Designing a minibinder for a Lysobacter pythonis DUF302 protein

The surface our binder covers is mostly one face of a helix, a patch of alanines and valine with acidic residues at either end, bordered by loops and the end of the chain. It belongs to our target, a DUF302 domain-containing protein from Lysobacter pythonis.

Target sequence: MRAGAAPGAALHSAASRGDVDATVAALRVAFEAKGIRVFAVIDHAGAAREAGLAMPPTKVIVFGNPKGGTPLMLAHPSLALDLPMRVLVRETAPGRAEVLWHAPSDMERGQGLPAGTLDGLKPLGALVRETVDALGR

Starting binder, 64 residues: SLSASELYKDPEIRKFAKDYVAKNIGTLRSDPNKSKEYLKKKKGDKWEEYLMVVFAVFLKAAKQ

Every structure here, and every gain, loss or tie, is a computed estimate rather than a measurement. Each variant is made from the working design, the best so far. Changes are always in the binder, and the partners a binder residue touches are always in the target.

1. L2N changes a loop leucine that has no lasting contact with the target. Will it let the binder engage more strongly? Prediction: no, about as strongly. Asparagine finds no steady partner either, which probably explains the tie. We keep the starting design.

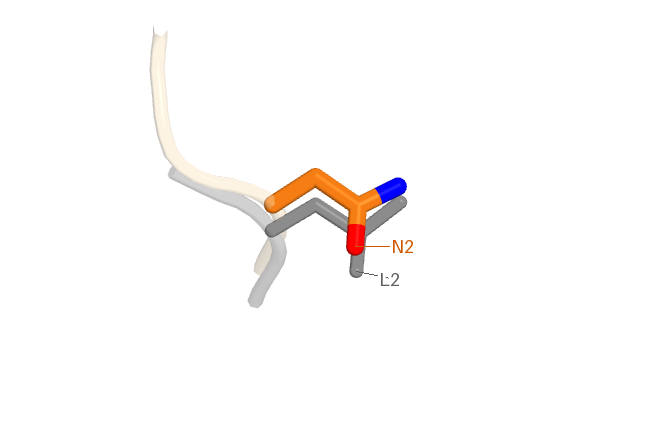
L2N, with the old side chain gray and the new one orange; target residues, blue in close-ups, are too distant to appear here. Dashes in these pictures mark polar contacts in a single prediction; only those that persist from model to model count as bonds in the text.

2. K36W replaces a helix 3 lysine that rests against target D19 and forms a salt bridge with it. Would this disrupt binding? Prediction: yes, severely. The binder can no longer be placed reliably. Tryptophan is bulky and uncharged, so the lost charge pairing is a likely cause.

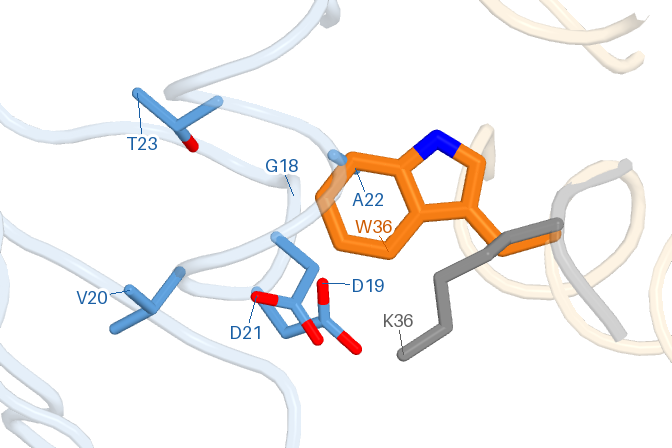
K36W, laid onto the earlier design's pose, beside target residues G18 to T23.

3. Consider A4F, L28M and L51R together. A4 makes a backbone hydrogen bond to target E32, L28 has no regular partner, and L51 grazes A22 and A25. Do these changes weaken the interaction? Prediction: yes, greatly. No trustworthy complex emerges. Arginine may sit badly against the alanines, but we cannot separate its effect from the others.

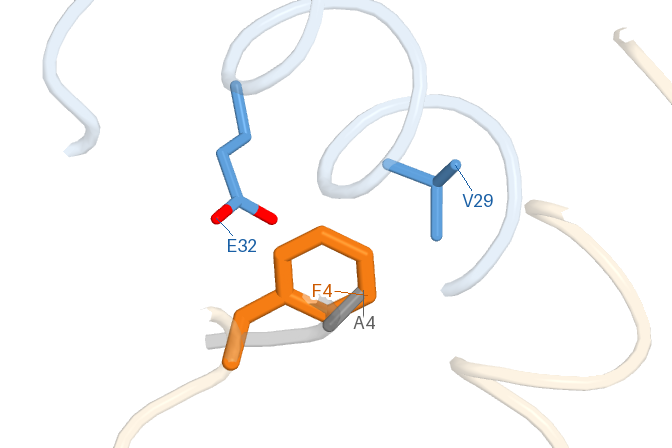
A4F, laid onto the earlier design's pose, near target V29 and E32.

4. S5F, P32V and K36G replace residues that respectively hydrogen-bond to target E32, lean on L135 and pair with D19. Is this variant a tighter or a looser binder than the working design? Prediction: far looser. Its placement is uncertain, perhaps because it gives up polar side chains at both ends of the site.

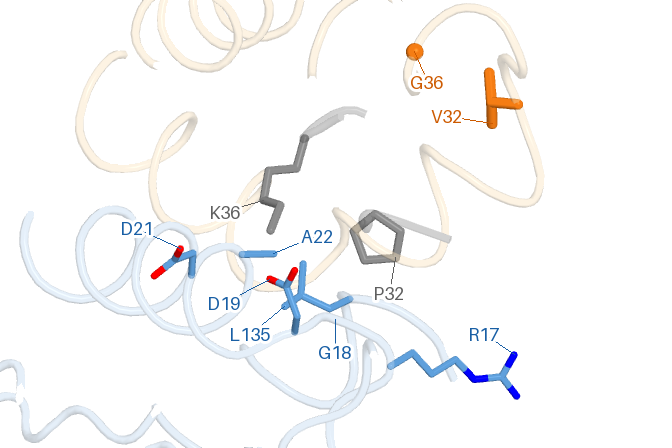
K36G and P32V, laid onto the earlier design's pose, near target G18, D19, D21 and L135.

5. In S5L, R29A and K36E, the serine bonded to target E32 and the lysine paired with D19 change alongside an arginine that brushes G136 and R137. Will the binder engage more strongly? Prediction: no, much less strongly. It finds no dependable position. Repulsion between glutamate and target D19 plausibly contributes.

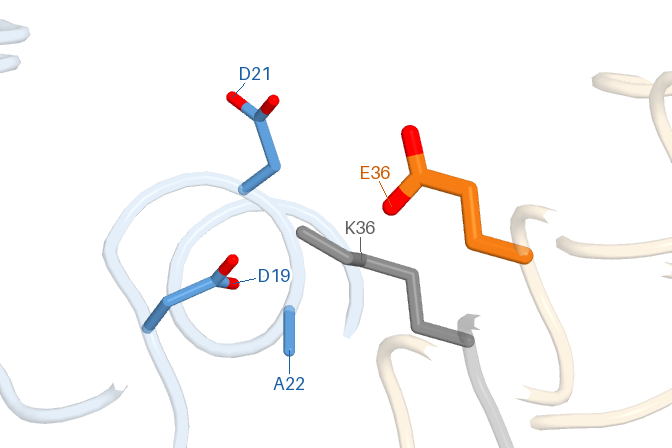
K36E beside target D19, D21 and A22.

6. S3T, K36R and M52Y act where S3 hydrogen-bonds to target E32, K36 pairs with D19, and M52 lies against V29. Would they disrupt binding? Prediction: yes, badly. The binding geometry is unresolved even though the hydroxyl and the positive charge survive. Side-chain shape may matter, though we cannot say at which position.

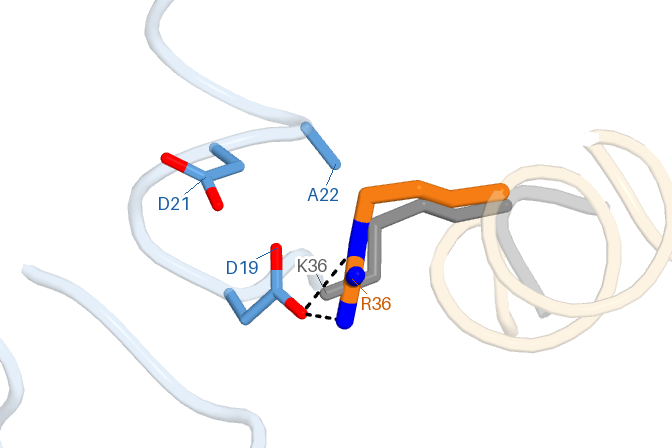
K36R beside target D19, D21 and A22.

7. F55K replaces the helix 4 phenylalanine that covers target A22, A25, A26 and L135. Does it weaken the interaction? Prediction: yes, sharply. No convincing arrangement remains. This nonpolar patch offers a buried charge nothing in return for the water it sheds, so lysine is probably a poor substitute for the ring.

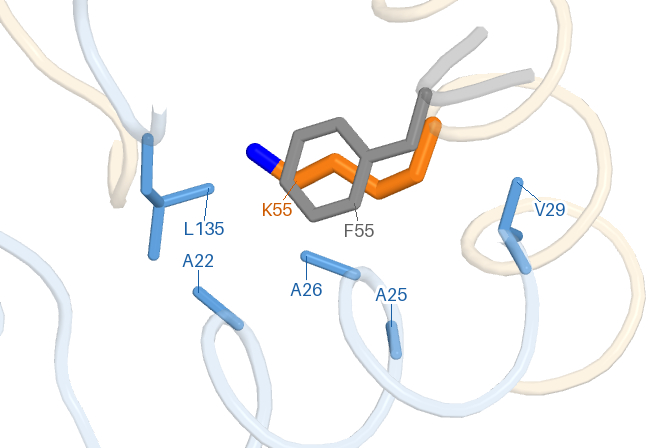
F55K among target A22, A25, A26, V29 and L135.

8. L59M changes a helix 4 leucine that only skims target A26, V29, T131 and A134. Is the variant a tighter or a looser binder? Prediction: tighter. Methionine settles onto A26 and V29, binder M52 gains contact with target A25 and R28, and binder K63 no longer sits near the like-charged target K34. An unbranched, flexible side chain may let the helix seat better. This becomes the working design.

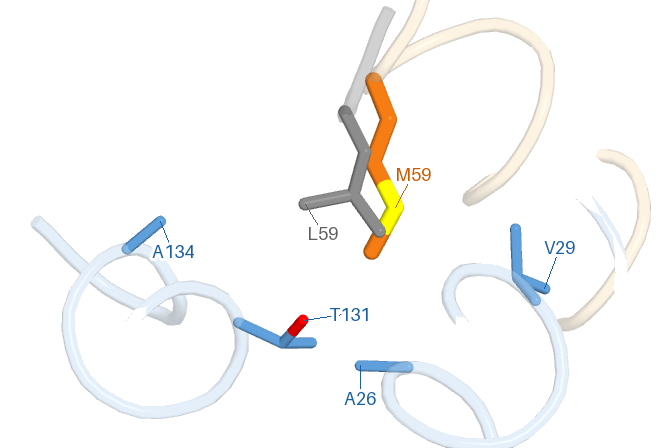
L59M near target A26, V29, T131 and A134.

9. M52E replaces the helix 4 methionine now lying across target A25, R28 and V29. Will it let the binder engage more strongly? Prediction: no, far less strongly. Glutamate touches R28 and forms a salt bridge with it, but leaves A25 and V29. Binder E48 loses its own bridge to R28 and sits near the acidic target D21, while binder K36 gains a bridge to D21. In this setting, the new pairings apparently fail to repay the losses.

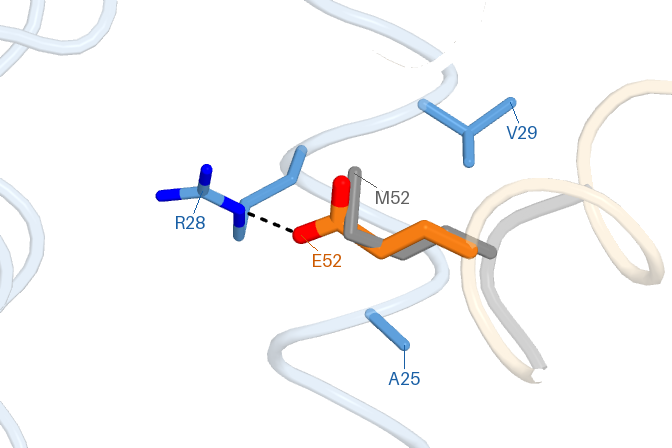
M52E beside target A25, R28 and V29.

10. Now take L2N, S30D and M52E. L2 lightly touches target R28, S30 grazes G136 and R137, and M52 covers A25, R28 and V29. Would the combination disrupt binding? Prediction: yes, heavily. No reliable complex is found. M52E is costly alone in this working design and may be explanation enough.

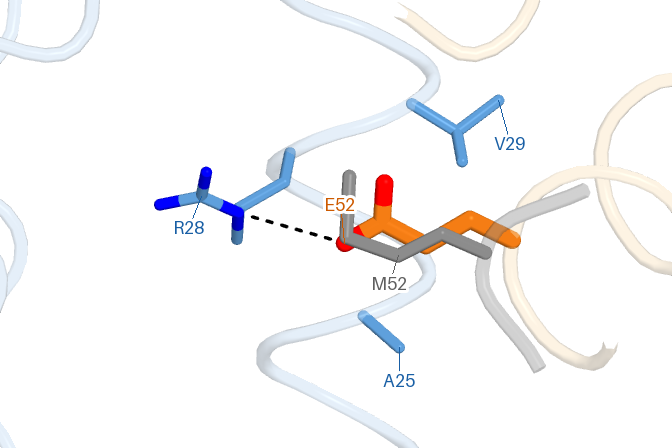
M52E, from the combined variant, beside target A25, R28 and V29.

11. L2F, A4G and L28Q replace the leucine brushing target R28, the alanine whose backbone bonds to E32, and a helix 2 leucine without a steady partner. Do they weaken the interaction? Prediction: yes, it weakens. F2 and G4 merely skim E32, and Q28 skims L135 and G136. Binder R29, P32 and K36 gain packing, but S3 loses its packing on target E32 and R29 its backbone bond to R137. Glycine may loosen the start of helix 1, though its effect is not isolated.

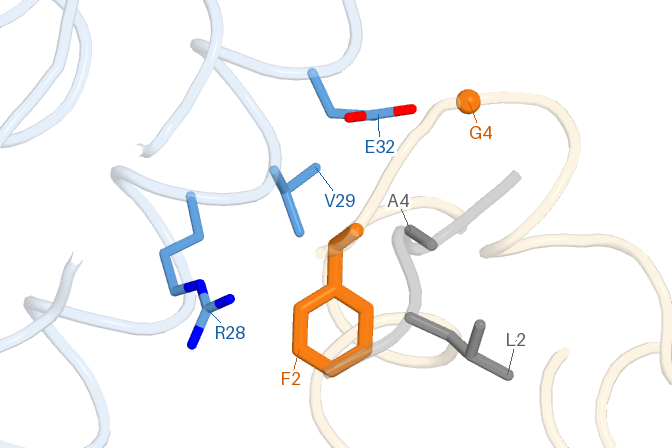
L2F and A4G near target R28, V29 and E32.

12. A4K, L51K and F55M change the alanine bonded to target E32, the leucine now resting on A25, and the ring over the alanine patch and L135. Is this variant tighter or looser than the working design? Prediction: much looser. We cannot place it with confidence. Adding charge beside the nonpolar patch while removing the ring is a plausible cause.

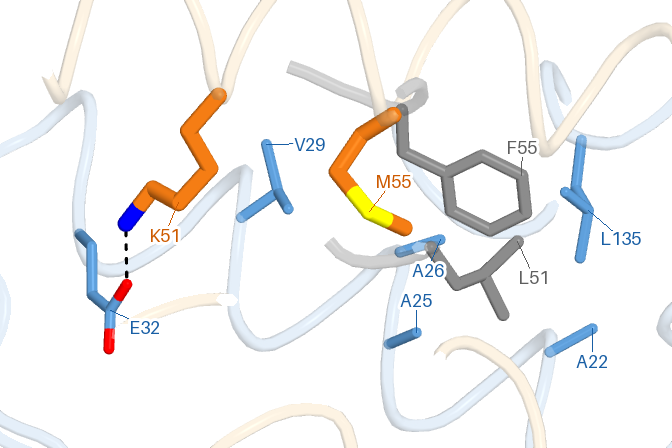
F55M and L51K near target A22, A25, A26 and L135.

13. Next come R29I, S30Y and N33S. R29 bonds backbone to backbone with target R137, S30 brushes G136 and R137, and N33 nestles against G18 and D19 while hydrogen-bonding to the backbones of D19 and G95. Will the binder engage more strongly? Prediction: no, far less strongly. Its position becomes unclear. Serine may be too short to make asparagine's bonds, although the other changes could share the blame.

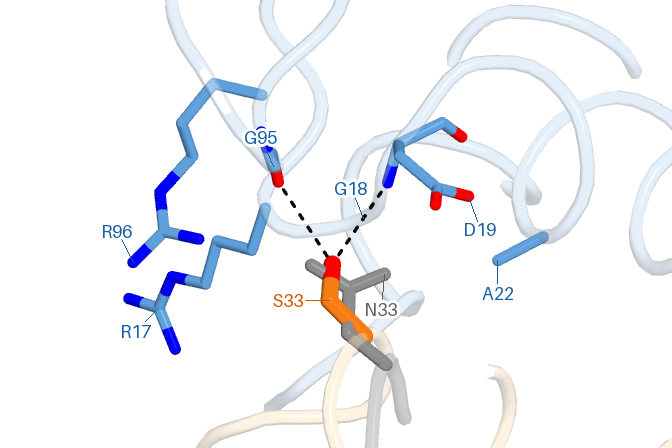
N33S near target R17, G18, D19 and G95.

14. N33H alone replaces that helix 3 asparagine, bonded to the backbones of target D19 and G95. Would it disrupt binding? Prediction: yes, severely. No credible bound arrangement appears. Histidine can also donate and accept hydrogen bonds, so the site seems to need the amide's particular size and geometry.

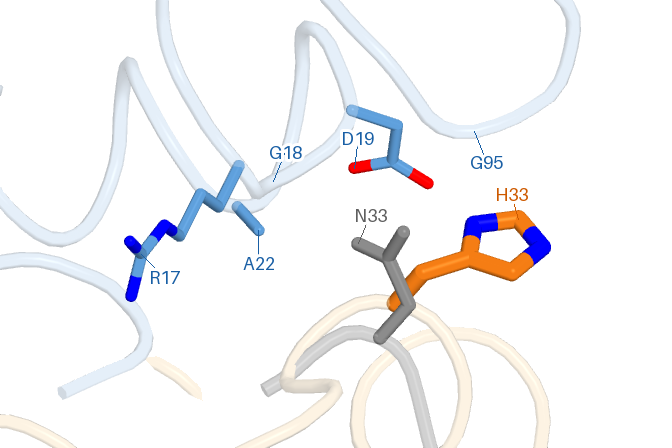
N33H near target R17, G18, D19 and G95.

15. F55L puts leucine in place of the ring covering target A22, A25, A26 and L135. Does it weaken the interaction? Prediction: yes, greatly. Leucine keeps A25 and A26 but misses A22 and L135, while binder A56 gains contact with target V29. Being nonpolar is apparently not enough without the ring's reach.

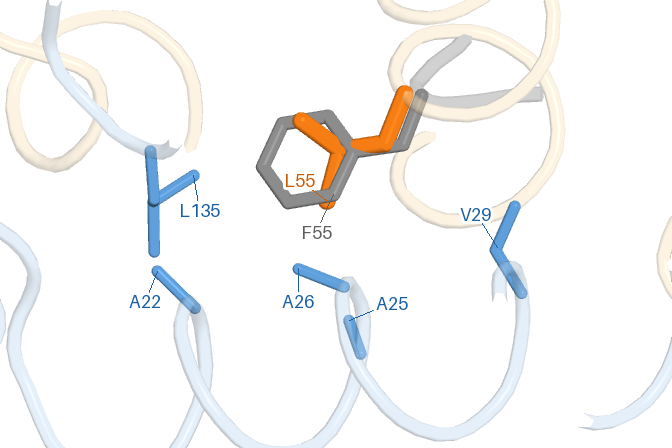
F55L among target A22, A25, A26, V29 and L135.

16. S30E, L51K and F55W replace the serine near target G136 and R137, the leucine on A25, and that same ring. Is the variant a tighter or a looser binder? Prediction: far looser. Its contacts cannot be read reliably. Tryptophan may be too large, but either new charge could be responsible instead.

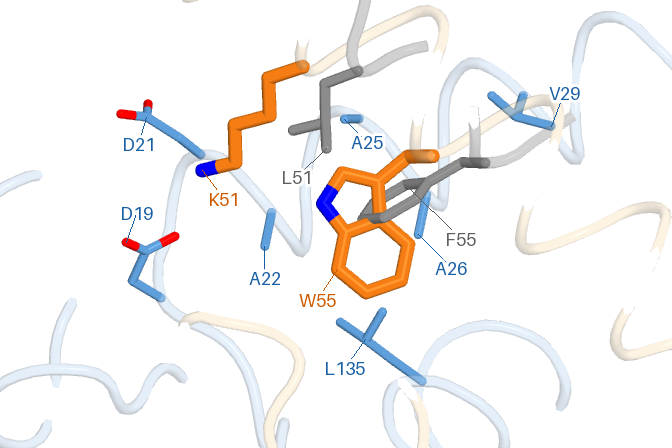
F55W and L51K near target D21, A22, A25, A26 and L135.

17. Consider S3N, M52E and M59K. S3 hydrogen-bonds to target E32, M52 covers A25, R28 and V29, and M59 rests on A26 and V29. Will the binder engage more strongly? Prediction: yes, more strongly. N3 keeps the bond to E32, E52 bridges to R28 despite lying near E32, and binder K59 leans on V29. Binder E48, now near target D21, trades its bridge to R28 for one to the target's own K59. Binder K36 shifts its packing from D19 to D21, and F55 slips off L135. Since M52E fares so poorly alone, its companions seem to compensate, perhaps through the rearranged salt bridges. All three changes enter the working design.

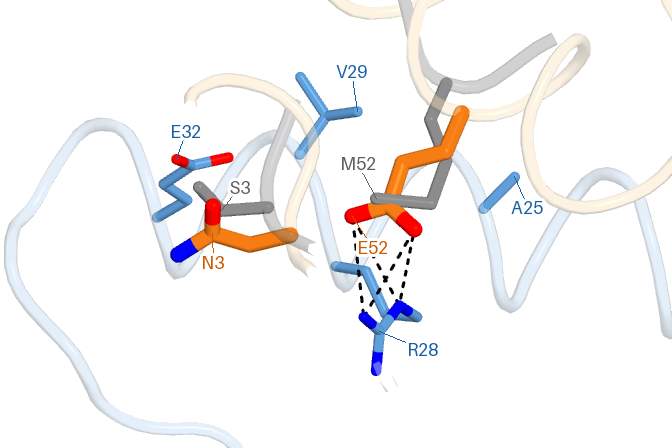
M52E and S3N near target A25, R28, V29 and E32.

18. K59M restores methionine where the binder's lysine leans on target V29. Would it disrupt binding? Prediction: yes, binding is weaker. Methionine touches V29 too, so the contacts do not explain the difference. The reversal does show that lysine is favored in this setting, and we keep it.

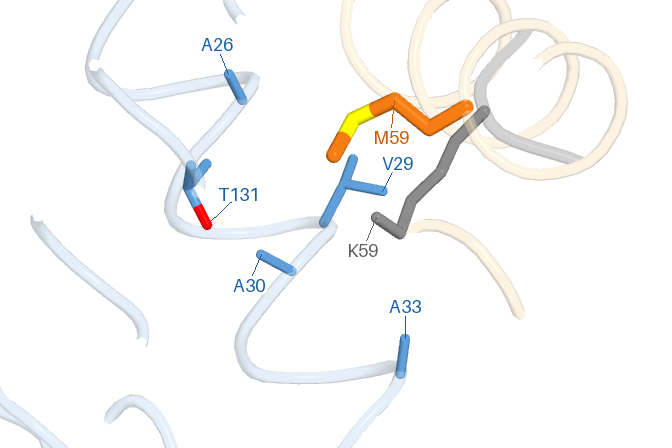
Binder K59M near target A26, V29, A30, A33 and T131.

19. A4S, R29K and F58L change the alanine with a backbone bond to target E32, the arginine with a backbone bond to R137, and a helix 4 phenylalanine lacking any steady partner. Do they weaken the interaction? Prediction: no, it tightens. S4 sits against E32, K29 only grazes G136 and R137, and L58 still has no partner. Binder Y8, P32 and L51 gain packing on target E32, G18 and D21 respectively. Binder S5 loses its hydrogen bonds to E32, and binder E37 no longer lies near the like-charged D19. Better packing and less repulsion may outweigh the lost bonds, though no single change can take the credit. All three are kept.

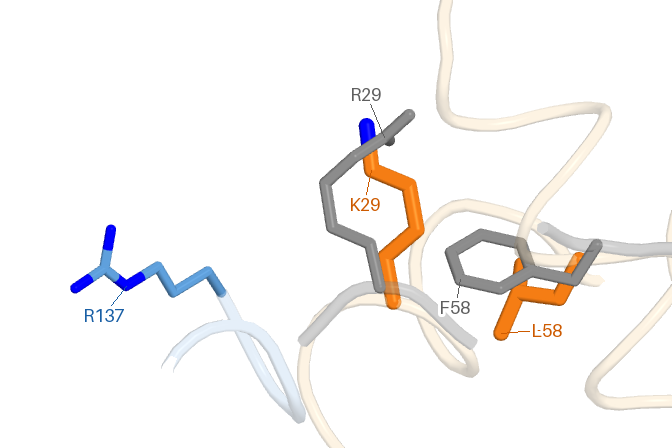
R29K and F58L, with target R137.

Variant 19 is the best design overall, predicted to bind far better than the start. Its net changes are S3N, A4S, R29K, M52E, F58L and L59K, and its interface is modelled with confidence.

Final sequence: SLNSSELYKDPEIRKFAKDYVAKNIGTLKSDPNKSKEYLKKKKGDKWEEYLEVVFAVLKKAAKQ

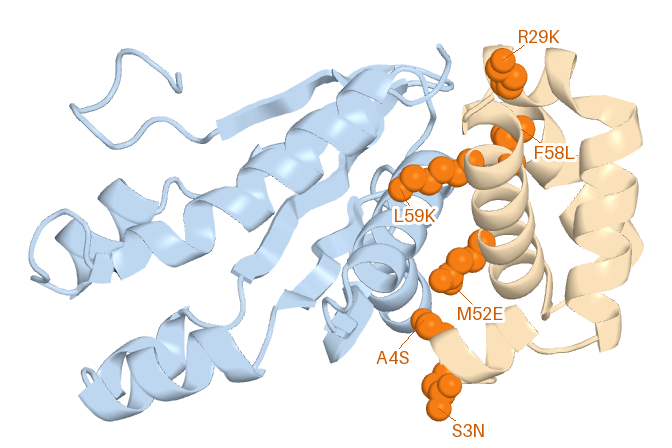
The final complex, with the target pale blue, the binder pale orange and side chains that differ from the start as orange spheres.

So what does this target want? The predictions favor phenylalanine at binder position 55, spanning target A22, A25, A26 and L135, with nonpolar L51 and A56 alongside. They favor asparagine at 33, bonding to the backbones of target D19 and G95, and lysine at 36, pairing with D19 and D21. At the other end, binder S4 and Y8 rest against target E32.

Binder positions 52 and 59 are best judged in context. Glutamate at 52 pairs with target R28, but is part of a predicted gain only alongside N3 and K59. At 59, long, unbranched side chains fare best: methionine beats leucine in the starting design, and lysine beats methionine once N3 and E52 are present.

The predictions argue against lysine or the smaller leucine at 55, histidine at 33, tryptophan at 36, and glutamate at 52 on its own. Other replacements at 36 and positive charges at 51 also look risky, although that evidence comes only from combined changes.